# Fitting a nanobody to a bacterial methyltransferase domain

How does a binder grip a surface where charged side chains, exposed backbone and small hydrophobic patches lie side by side? This site on a bacterial methyltransferase small domain protein poses that problem. Polar groups that give up water need new partners, while nonpolar groups need a close fit.

The structures and binding changes described here are computational predictions, not experimental observations.

Target sequence: MTEQFAVWTENDAEQSARWGSTSNAPVPKRIVVADDTMKADDAYRLACEGTALLWRGDFQNARQLSKAVASRIDRKPRRASEDPAKAFHLHRQTQGRRAQILGMLLIPLDADLSIPLRRAPDAQVALTEAFGITGEPSVRSLRDILGAIGAHEWHRKGVFIEALDARVHPAFGVFSPVRGEYVDLVASAPLPSTESAFDIGTGTGVLAAVLAQRGVKAVTATDQDPGHCNALVATSRGLATAIR

Starting nanobody (VHH): EVQLVESGGGLVQPGGSLTLSCAASGFTVSDYLNAWYRQAPGKKRELVAGIKKDGSTLYMDSVKGRFTISRDNAKNSVYLQMNSLRAEDTAVYYCATLLPASGRGLGFGGRYLLWGQGTLVTVSS

Structure prediction before any mutation:
Amino acid sequence: MTEQFAVWTENDAEQSARWGSTSNAPVPKRIVVADDTMKADDAYRLACEGTALLWRGDFQNARQLSKAVASRIDRKPRRASEDPAKAFHLHRQTQGRRAQILGMLLIPLDADLSIPLRRAPDAQVALTEAFGITGEPSVRSLRDILGAIGAHEWHRKGVFIEALDARVHPAFGVFSPVRGEYVDLVASAPLPSTESAFDIGTGTGVLAAVLAQRGVKAVTATDQDPGHCNALVATSRGLATAIR
Amino acid sequence: EVQLVESGGGLVQPGGSLTLSCAASGFTVSDYLNAWYRQAPGKKRELVAGIKKDGSTLYMDSVKGRFTISRDNAKNSVYLQMNSLRAEDTAVYYCATLLPASGRGLGFGGRYLLWGQGTLVTVSS
Repeated sequence: MTEQFAVWTENDAEQSARWGSTSNAPVPKRIVVADDTMKADDAYRLACEGTALLWRGDFQNARQLSKAVASRIDRKPRRASEDPAKAFHLHRQTQGRRAQILGMLLIPLDADLSIPLRRAPDAQVALTEAFGITGEPSVRSLRDILGAIGAHEWHRKGVFIEALDARVHPAFGVFSPVRGEYVDLVASAPLPSTESAFDIGTGTGVLAAVLAQRGVKAVTATDQDPGHCNALVATSRGLATAIR
Repeated sequence: EVQLVESGGGLVQPGGSLTLSCAASGFTVSDYLNAWYRQAPGKKRELVAGIKKDGSTLYMDSVKGRFTISRDNAKNSVYLQMNSLRAEDTAVYYCATLLPASGRGLGFGGRYLLWGQGTLVTVSS
């Protein structure tokens, strides 16, 4: 309902574009332009301070920068607690902070939701499905864009299960492999079939491994970080599938 | 003044064919990305097909093999050939062109869509 606009200075002129966020994150109050010369240490410091980076460089380099920032977040020591309730609270705070920091890398979108950056994917169909079309230029986090591209690939390719195609599509699309509670759900949720499954957006294959442990014969996993999905197939029965 | 005017919509039976036309004025259509969008009642407007400046095309999955976008530079027009029409193709179809921002200030690092008024396609027996 409330429309928000990202505002920044570029070439000595005030610029603006519609702000979009899948998680309803507030528009960053400070935005600076960045390109391929941005160092990961500087990006990490700026993002931790709440300064967003509007990317003008190569799209694949933005993905690499996001990975480098994530690595810096993950290298910080975490405090441990013997109290299970306190440990759970600290975990949620850490994941929320991680998402906030990684959400500071912003990608410009033309009004047709094309990405006007070198080596950007042709994602207009995927982004139109995920975000809807307004006819105006906009700014979104790289995380939103990669999530939308990954969701579209999962929907289009589907989980290869002979008996129940349509039902598996909706169920699989609601799981995120990067959160521990989703791993627990996958470990215990009813399985419509053990012939095959599709794991969207995991770079480590954790959910694929859980499914294989539950007896799924073929699991196809996709990597959400590159524009090319690297499928990791885990199976107890020797059936393998690669998906891009 | 820049403008897009669609024509060719109408009532057609399932399995039928229809050609939509989009005449551009005030700019050269081949200099920009052109696209067809559609909007069914109660649904979001969705991208159907696009043609880039270099002539390469893209399609939504449900229309691949049935619809063809093309451009006639001599007539400054964009077309959508729709074959094997289904009830699900019923929608208002909009021609759109991605144009650079004309002014200075807000949103001016990005490009905007110029829309036509739309033409109704009804697929019904």

Numbering is sequential along each chain and follows no antibody scheme. In the starting model, Arg111 in the binder's third complementarity-determining region (CDR3) forms a salt bridge with target Asp110, beside binder Leu98 and Leu113. The binder's framework residues Tyr37, Arg45 and Trp115 gather around target Ile133. Each design is built from the current lead, initially this nanobody, and compared with it.

## 1. Leu98Asn and Arg111Ala

The thing to know about Leu98Asn with Arg111Ala is that the pair greatly weakens the predicted interaction. In the lead's CDR3, Leu98 rests against target Asp110 and Asp112, while Arg111 supplements its salt bridge with backbone hydrogen bonds to target Asp110 and Ala111.

The design yields no reliable binding geometry. Lost positive charge and lost nonpolar packing are both plausible causes, and neither substitution is kept.

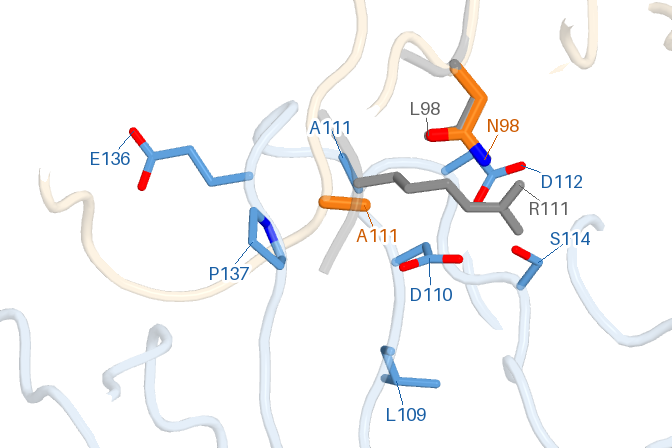
Arg111Ala and Leu98Asn are overlaid on the lead's pose near target Asp110, Ala111 and Asp112, with old side chains gray, new ones orange and target residues blue. Only one of the repeated predictions is pictured each time, with dashes for its possible hydrogen bonds; the description keeps to bonds found in a majority of the models.

## 2. Gly105Tyr and Phe108Tyr

Introduced into the current lead, Gly105Tyr and Phe108Tyr produce essentially no net change in predicted binding. Both original CDR3 residues only graze the target. Tyr105 now meets target Ser16 and Pro137, and Tyr108 lies against target Trp8, Ala17, Arg56, Pro108 and Pro137.

The added contact may be offset by the cost of ordering the loop or burying polar groups. The lead is unchanged.

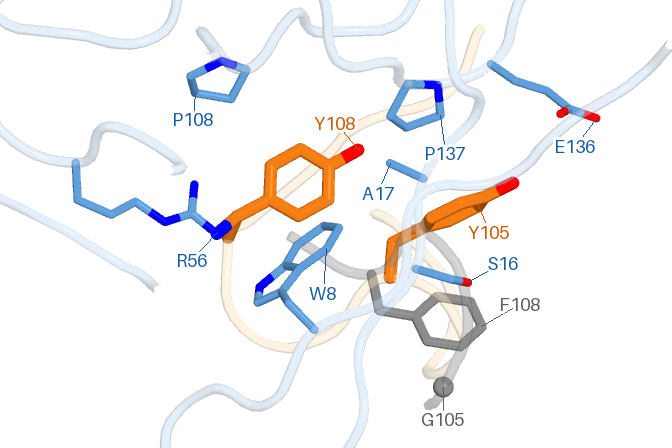
Phe108Tyr and Gly105Tyr appear near target Trp8, Ser16, Arg56 and Pro137, with the old binder overlaid on the new pose.

## 3. Leu106Pro, Gly110Pro and Tyr112Leu

Here's the takeaway for Leu106Pro, Gly110Pro and Tyr112Leu: predicted binding deteriorates sharply. All three original CDR3 residues touch the target only lightly, yet the design cannot be placed with confidence.

Proline restricts the backbone and removes an amide hydrogen, so it may distort the loop that presents binder Arg111. The lost tyrosine ring could also matter. The lead stands.

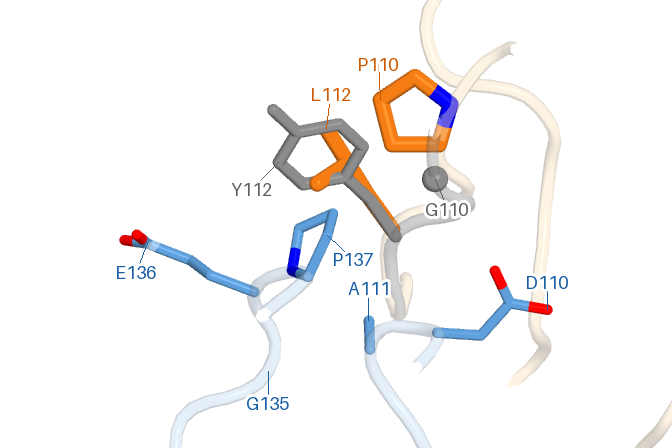
Tyr112Leu and Gly110Pro are shown near target Asp110, Ala111 and Pro137.

## 4. Leu98Tyr, Phe108Tyr and Tyr112Leu

The predicted binding verdict for Leu98Tyr, Phe108Tyr and Tyr112Leu: much worse. No dependable complex emerges, and the design is dropped.

Phe108Tyr is tolerated in design 2, so suspicion falls on its companions. Tyrosine may fit poorly where binder Leu98 meets the target's aspartates, and leucine may not support CDR3 as Tyr112 does.

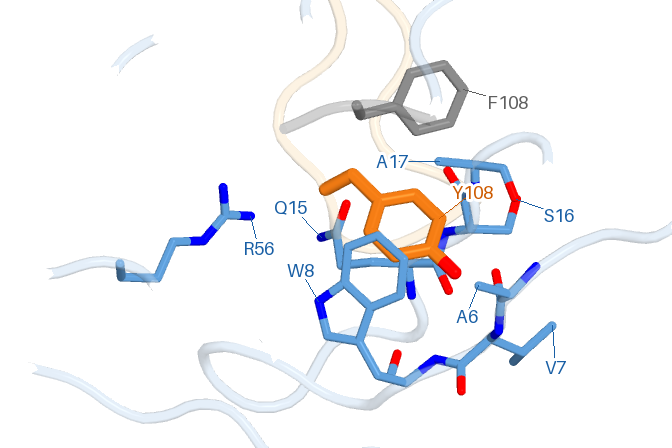
Phe108Tyr is overlaid on the lead's pose near target Trp8, Ser16 and Arg56.

## 5. Tyr59Phe and Leu98Gly

The thing to know about Tyr59Phe with Leu98Gly is that the modelled interaction becomes far weaker. Binder Tyr59, in CDR2, only brushes target Val125, whereas Leu98 sits against target Asp110 and Asp112.

Glycine removes that side chain and loosens the backbone, making it the likelier cause, although the new geometry is uncertain. Both substitutions are discarded.

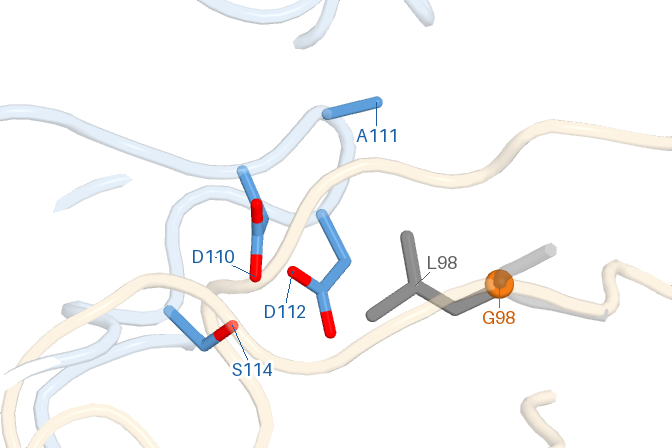
Leu98Gly is overlaid on the lead's pose beside target Asp110 and Asp112.

## 6. Phe108His and Tyr112Gly

Introduced into the current lead, Phe108His and Tyr112Gly produce a loss in predicted binding. Binder His108 gains a backbone hydrogen bond with target Gln15, and Gly112 keeps the tyrosine's faint contacts. However, binder Arg111 loses its salt bridge to target Asp110, and binder Lys64 approaches the similarly charged target Arg156.

One new hydrogen bond apparently cannot offset these electrostatic costs. The lead stays.

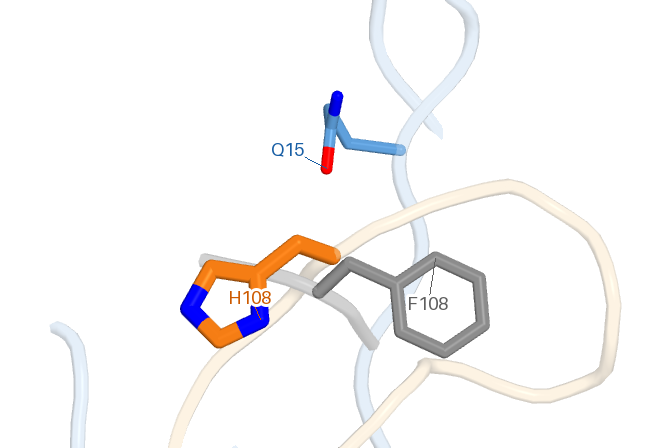
Phe108His is shown beside target Gln15.

## 7. Leu58Asn and Tyr59Ile

Here's the takeaway for Leu58Asn and Tyr59Ile: predicted binding improves. The original CDR2 pair skims the target helix carrying Gln124 and Val125, and neither replacement makes a persistent contact.

The contacts do not explain the gain. Both substitutions pass into the new lead.

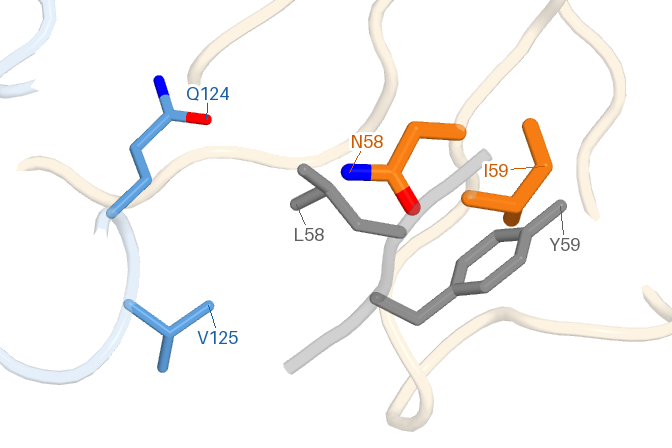
Leu58Asn and Tyr59Ile are shown near target Gln124 and Val125.

## 8. Leu33Thr and Phe108Lys

The computed binding verdict for Leu33Thr and Phe108Lys: improved. Binder position 33, in CDR1, remains in marginal contact with target Asp112. Binder Phe108, which in this lead leans on target Pro137, gives way to a lysine whose backbone hydrogen-bonds to that of target Ser16. Elsewhere, binder Asp61 gains a salt bridge with target Arg156.

A flexible, water-compatible side chain may let CDR3 settle against the target strand, but the two substitutions cannot be credited separately. Both are carried forward.

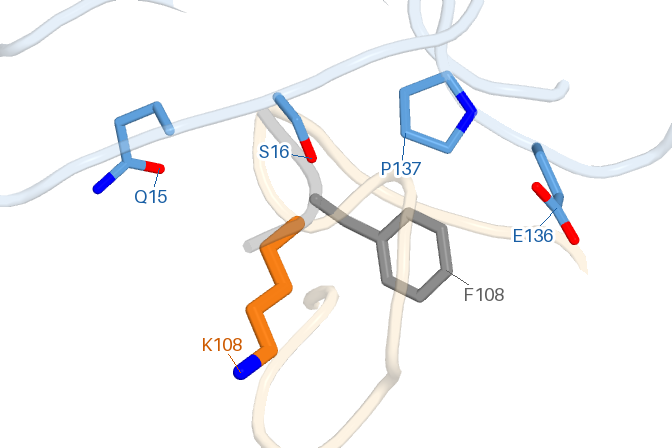
Phe108Lys is shown with target Gln15, Ser16, Glu136 and Pro137.

## 9. Thr33Asn and Arg111His

The thing to know about Thr33Asn with Arg111His is that the pair severely weakens the predicted interaction. Binder position 33 stays peripheral. His111, however, loses arginine's salt bridge and hydrogen bonds at target Asp110 and Ala111, and the backbone bond between binder Gly109 and target Ser16 disappears.

Shorter and mostly neutral, histidine is probably a poor substitute opposite this carboxylate. Extra packing by binder Leu47 does not compensate, and the lead is retained.

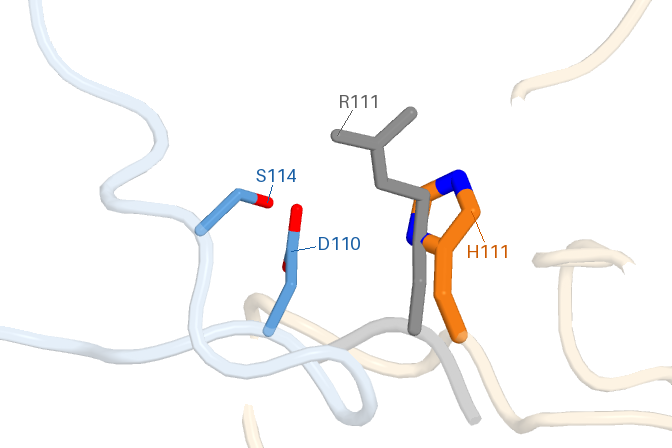
Arg111His is shown near target Asp110 and Ser114.

## 10. Leu98Gln and Leu106Phe

Introduced into the current lead, Leu98Gln and Leu106Phe produce a large loss in predicted binding. In the lead, binder Leu98 covers target Asp110, Ala111 and Asp112, while binder Leu106 reaches target Phe5.

The design has no trustworthy pose and is set aside. Asparagine, tyrosine, glycine and glutamine at binder position 98 all accompany large losses, suggesting a preference for a medium-sized aliphatic side chain.

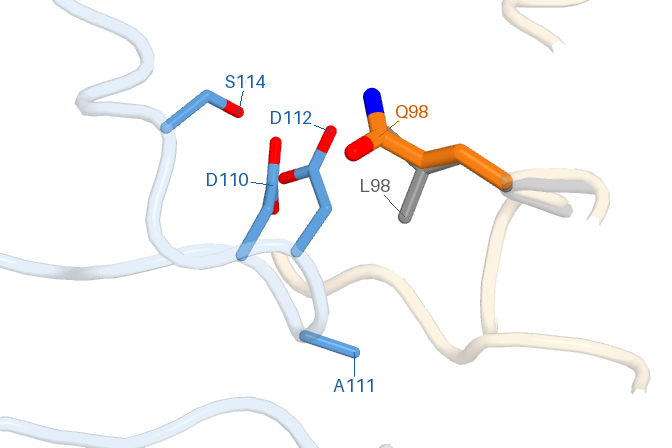
Leu98Gln is overlaid on the lead's pose near target Asp110, Ala111 and Asp112.

## 11. Leu106Arg, Gly110Gln and Tyr112Asp

Here's the takeaway for Leu106Arg, Gly110Gln and Tyr112Asp: modelled binding deteriorates steeply. No convincing complex is found, so the reasons are tentative.

Arginine puts charge where leucine meets target Phe5, glutamine adds bulk near target Asp110 and Pro137, and aspartate brings negative charge toward an already acidic region. None is kept.

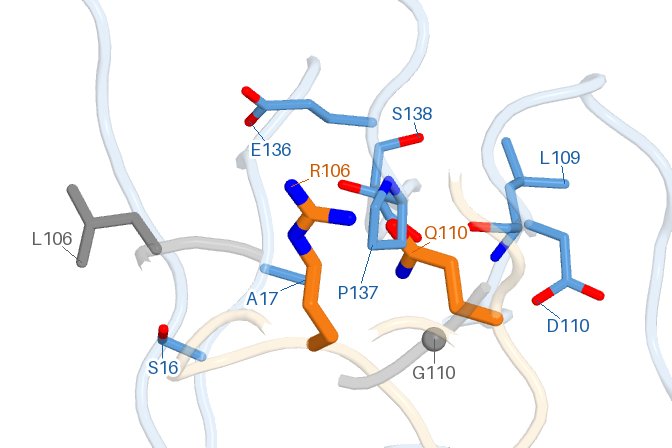
Leu106Arg and Gly110Gln are overlaid on the lead's pose near target Ser16, Asp110 and Pro137.

## 12. Gly107Phe, Gly110Phe and Leu113Val

The predicted binding verdict for Gly107Phe, Gly110Phe and Leu113Val: far worse. In the lead, binder Leu113 nestles among target Ala111, Asp112, Ile133 and Gly135, sharing a backbone hydrogen bond with the last.

The shorter valine may not fill that space, and two rings in place of glycines may crowd CDR3. The uncertain pose cannot distinguish these explanations. The lead holds.

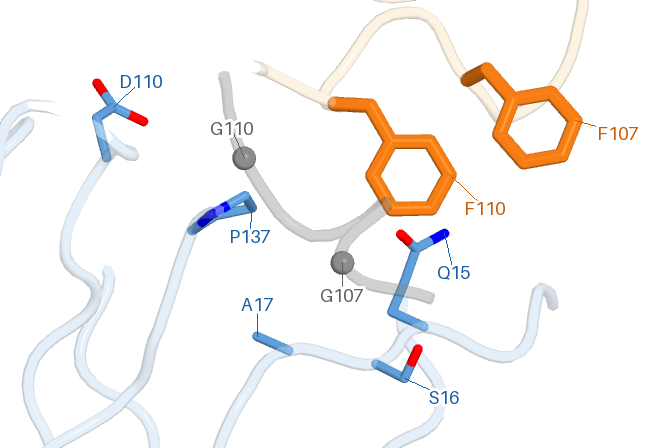
Gly107Phe and Gly110Phe are overlaid on the lead's pose near target Ser16, Asp110 and Pro137.

## 13. Lys108Gln, Tyr112Asn and Leu113Val

The thing to know about Lys108Gln, Tyr112Asn and Leu113Val is that together they greatly weaken the computed interaction. CDR3 loses a charge near target Ser16, a ring near target Pro137 and some reach toward target Ile133, and no clear binding mode remains.

Leu113Val again accompanies a large loss, but replacing Tyr112 is also suspect. The lead is unchanged.

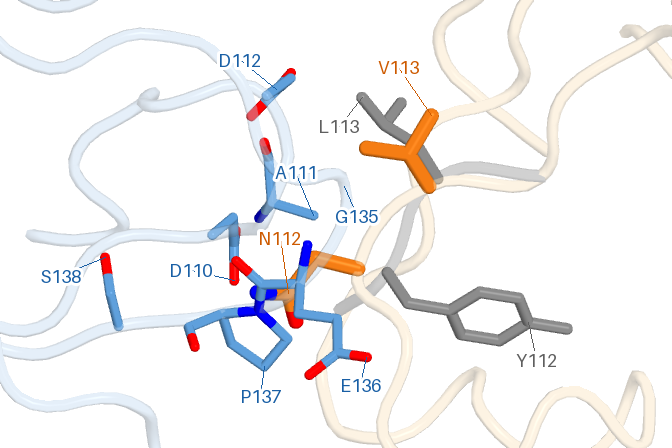
Leu113Val and Tyr112Asn are overlaid on the lead's pose near target Ala111, Gly135 and Pro137.

## 14. Asn58Leu, Ala101Gly and Leu106Gly

Introduced into the current lead, Asn58Leu, Ala101Gly and Leu106Gly produce a gain in predicted binding. The restored binder Leu58 lightly touches target Gln124 and Val125. Neither new CDR3 glycine makes a lasting contact, and both the packing against target Phe5 and binder Gly109's bond to target Ser16 are lost.

The gains appear elsewhere. Binder Met60 meets target Val125, while binder Lys108 lies against target Glu10 and forms a backbone hydrogen bond with target Gln15. A more pliable loop may permit this rearrangement, although no substitution is tested alone. All three are kept.

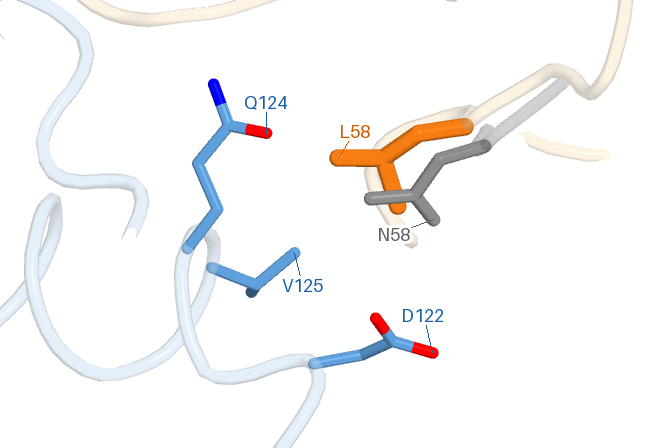
Asn58Leu is shown near target Asp122, Gln124 and Val125.

## What this target wants from a binder

Design 14 is the best overall, with predicted binding far better than the start. It carries Leu33Thr, Tyr59Ile, Ala101Gly, Leu106Gly and Phe108Lys.

Final sequence: EVQLVESGGGLVQPGGSLTLSCAASGFTVSDYTNAWYRQAPGKKRELVAGIKKDGSTLIMDSVKGRFTISRDNAKNSVYLQMNSLRAEDTAVYYCATLLPGSGRGGGKGGRYLLWGQGTLVTVSS

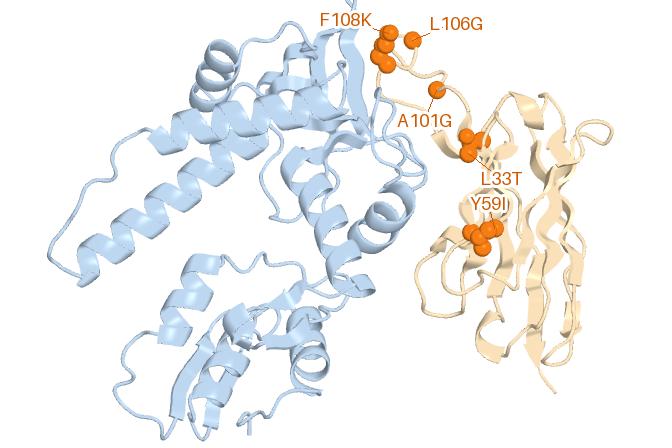
The final complex shows the target in pale blue and the binder in pale orange, with side chains that differ from the start as orange spheres.

The predictions favor a CDR3 with arginine at 111 to pair with target Asp110, leucine at 98 against the same acidic loop, and leucine at 113 reaching target Ile133 and Gly135. They also favor keeping binder Gly110 and Tyr112, the latter ending up against target Glu136 and Pro137. Lysine at binder position 108 appears to suit the strand region around target Glu10 and Gln15.

The framework completes the modelled interface. Binder Tyr37, Arg45 and Trp115 surround target Ile133, nonpolar binder Leu47 and Met60 meet target Gln124 and Val125, and acidic binder Asp61 pairs with target Arg156.

The predictions disfavor replacing binder Leu98, Arg111 or Tyr112, enlarging Gly110, or shortening Leu113, and extra aromatic contact alone brings no evident benefit. Because every design combines substitutions, these preferences remain inferences. The predicted gains come from preserving the central contacts while adjusting the residues around them.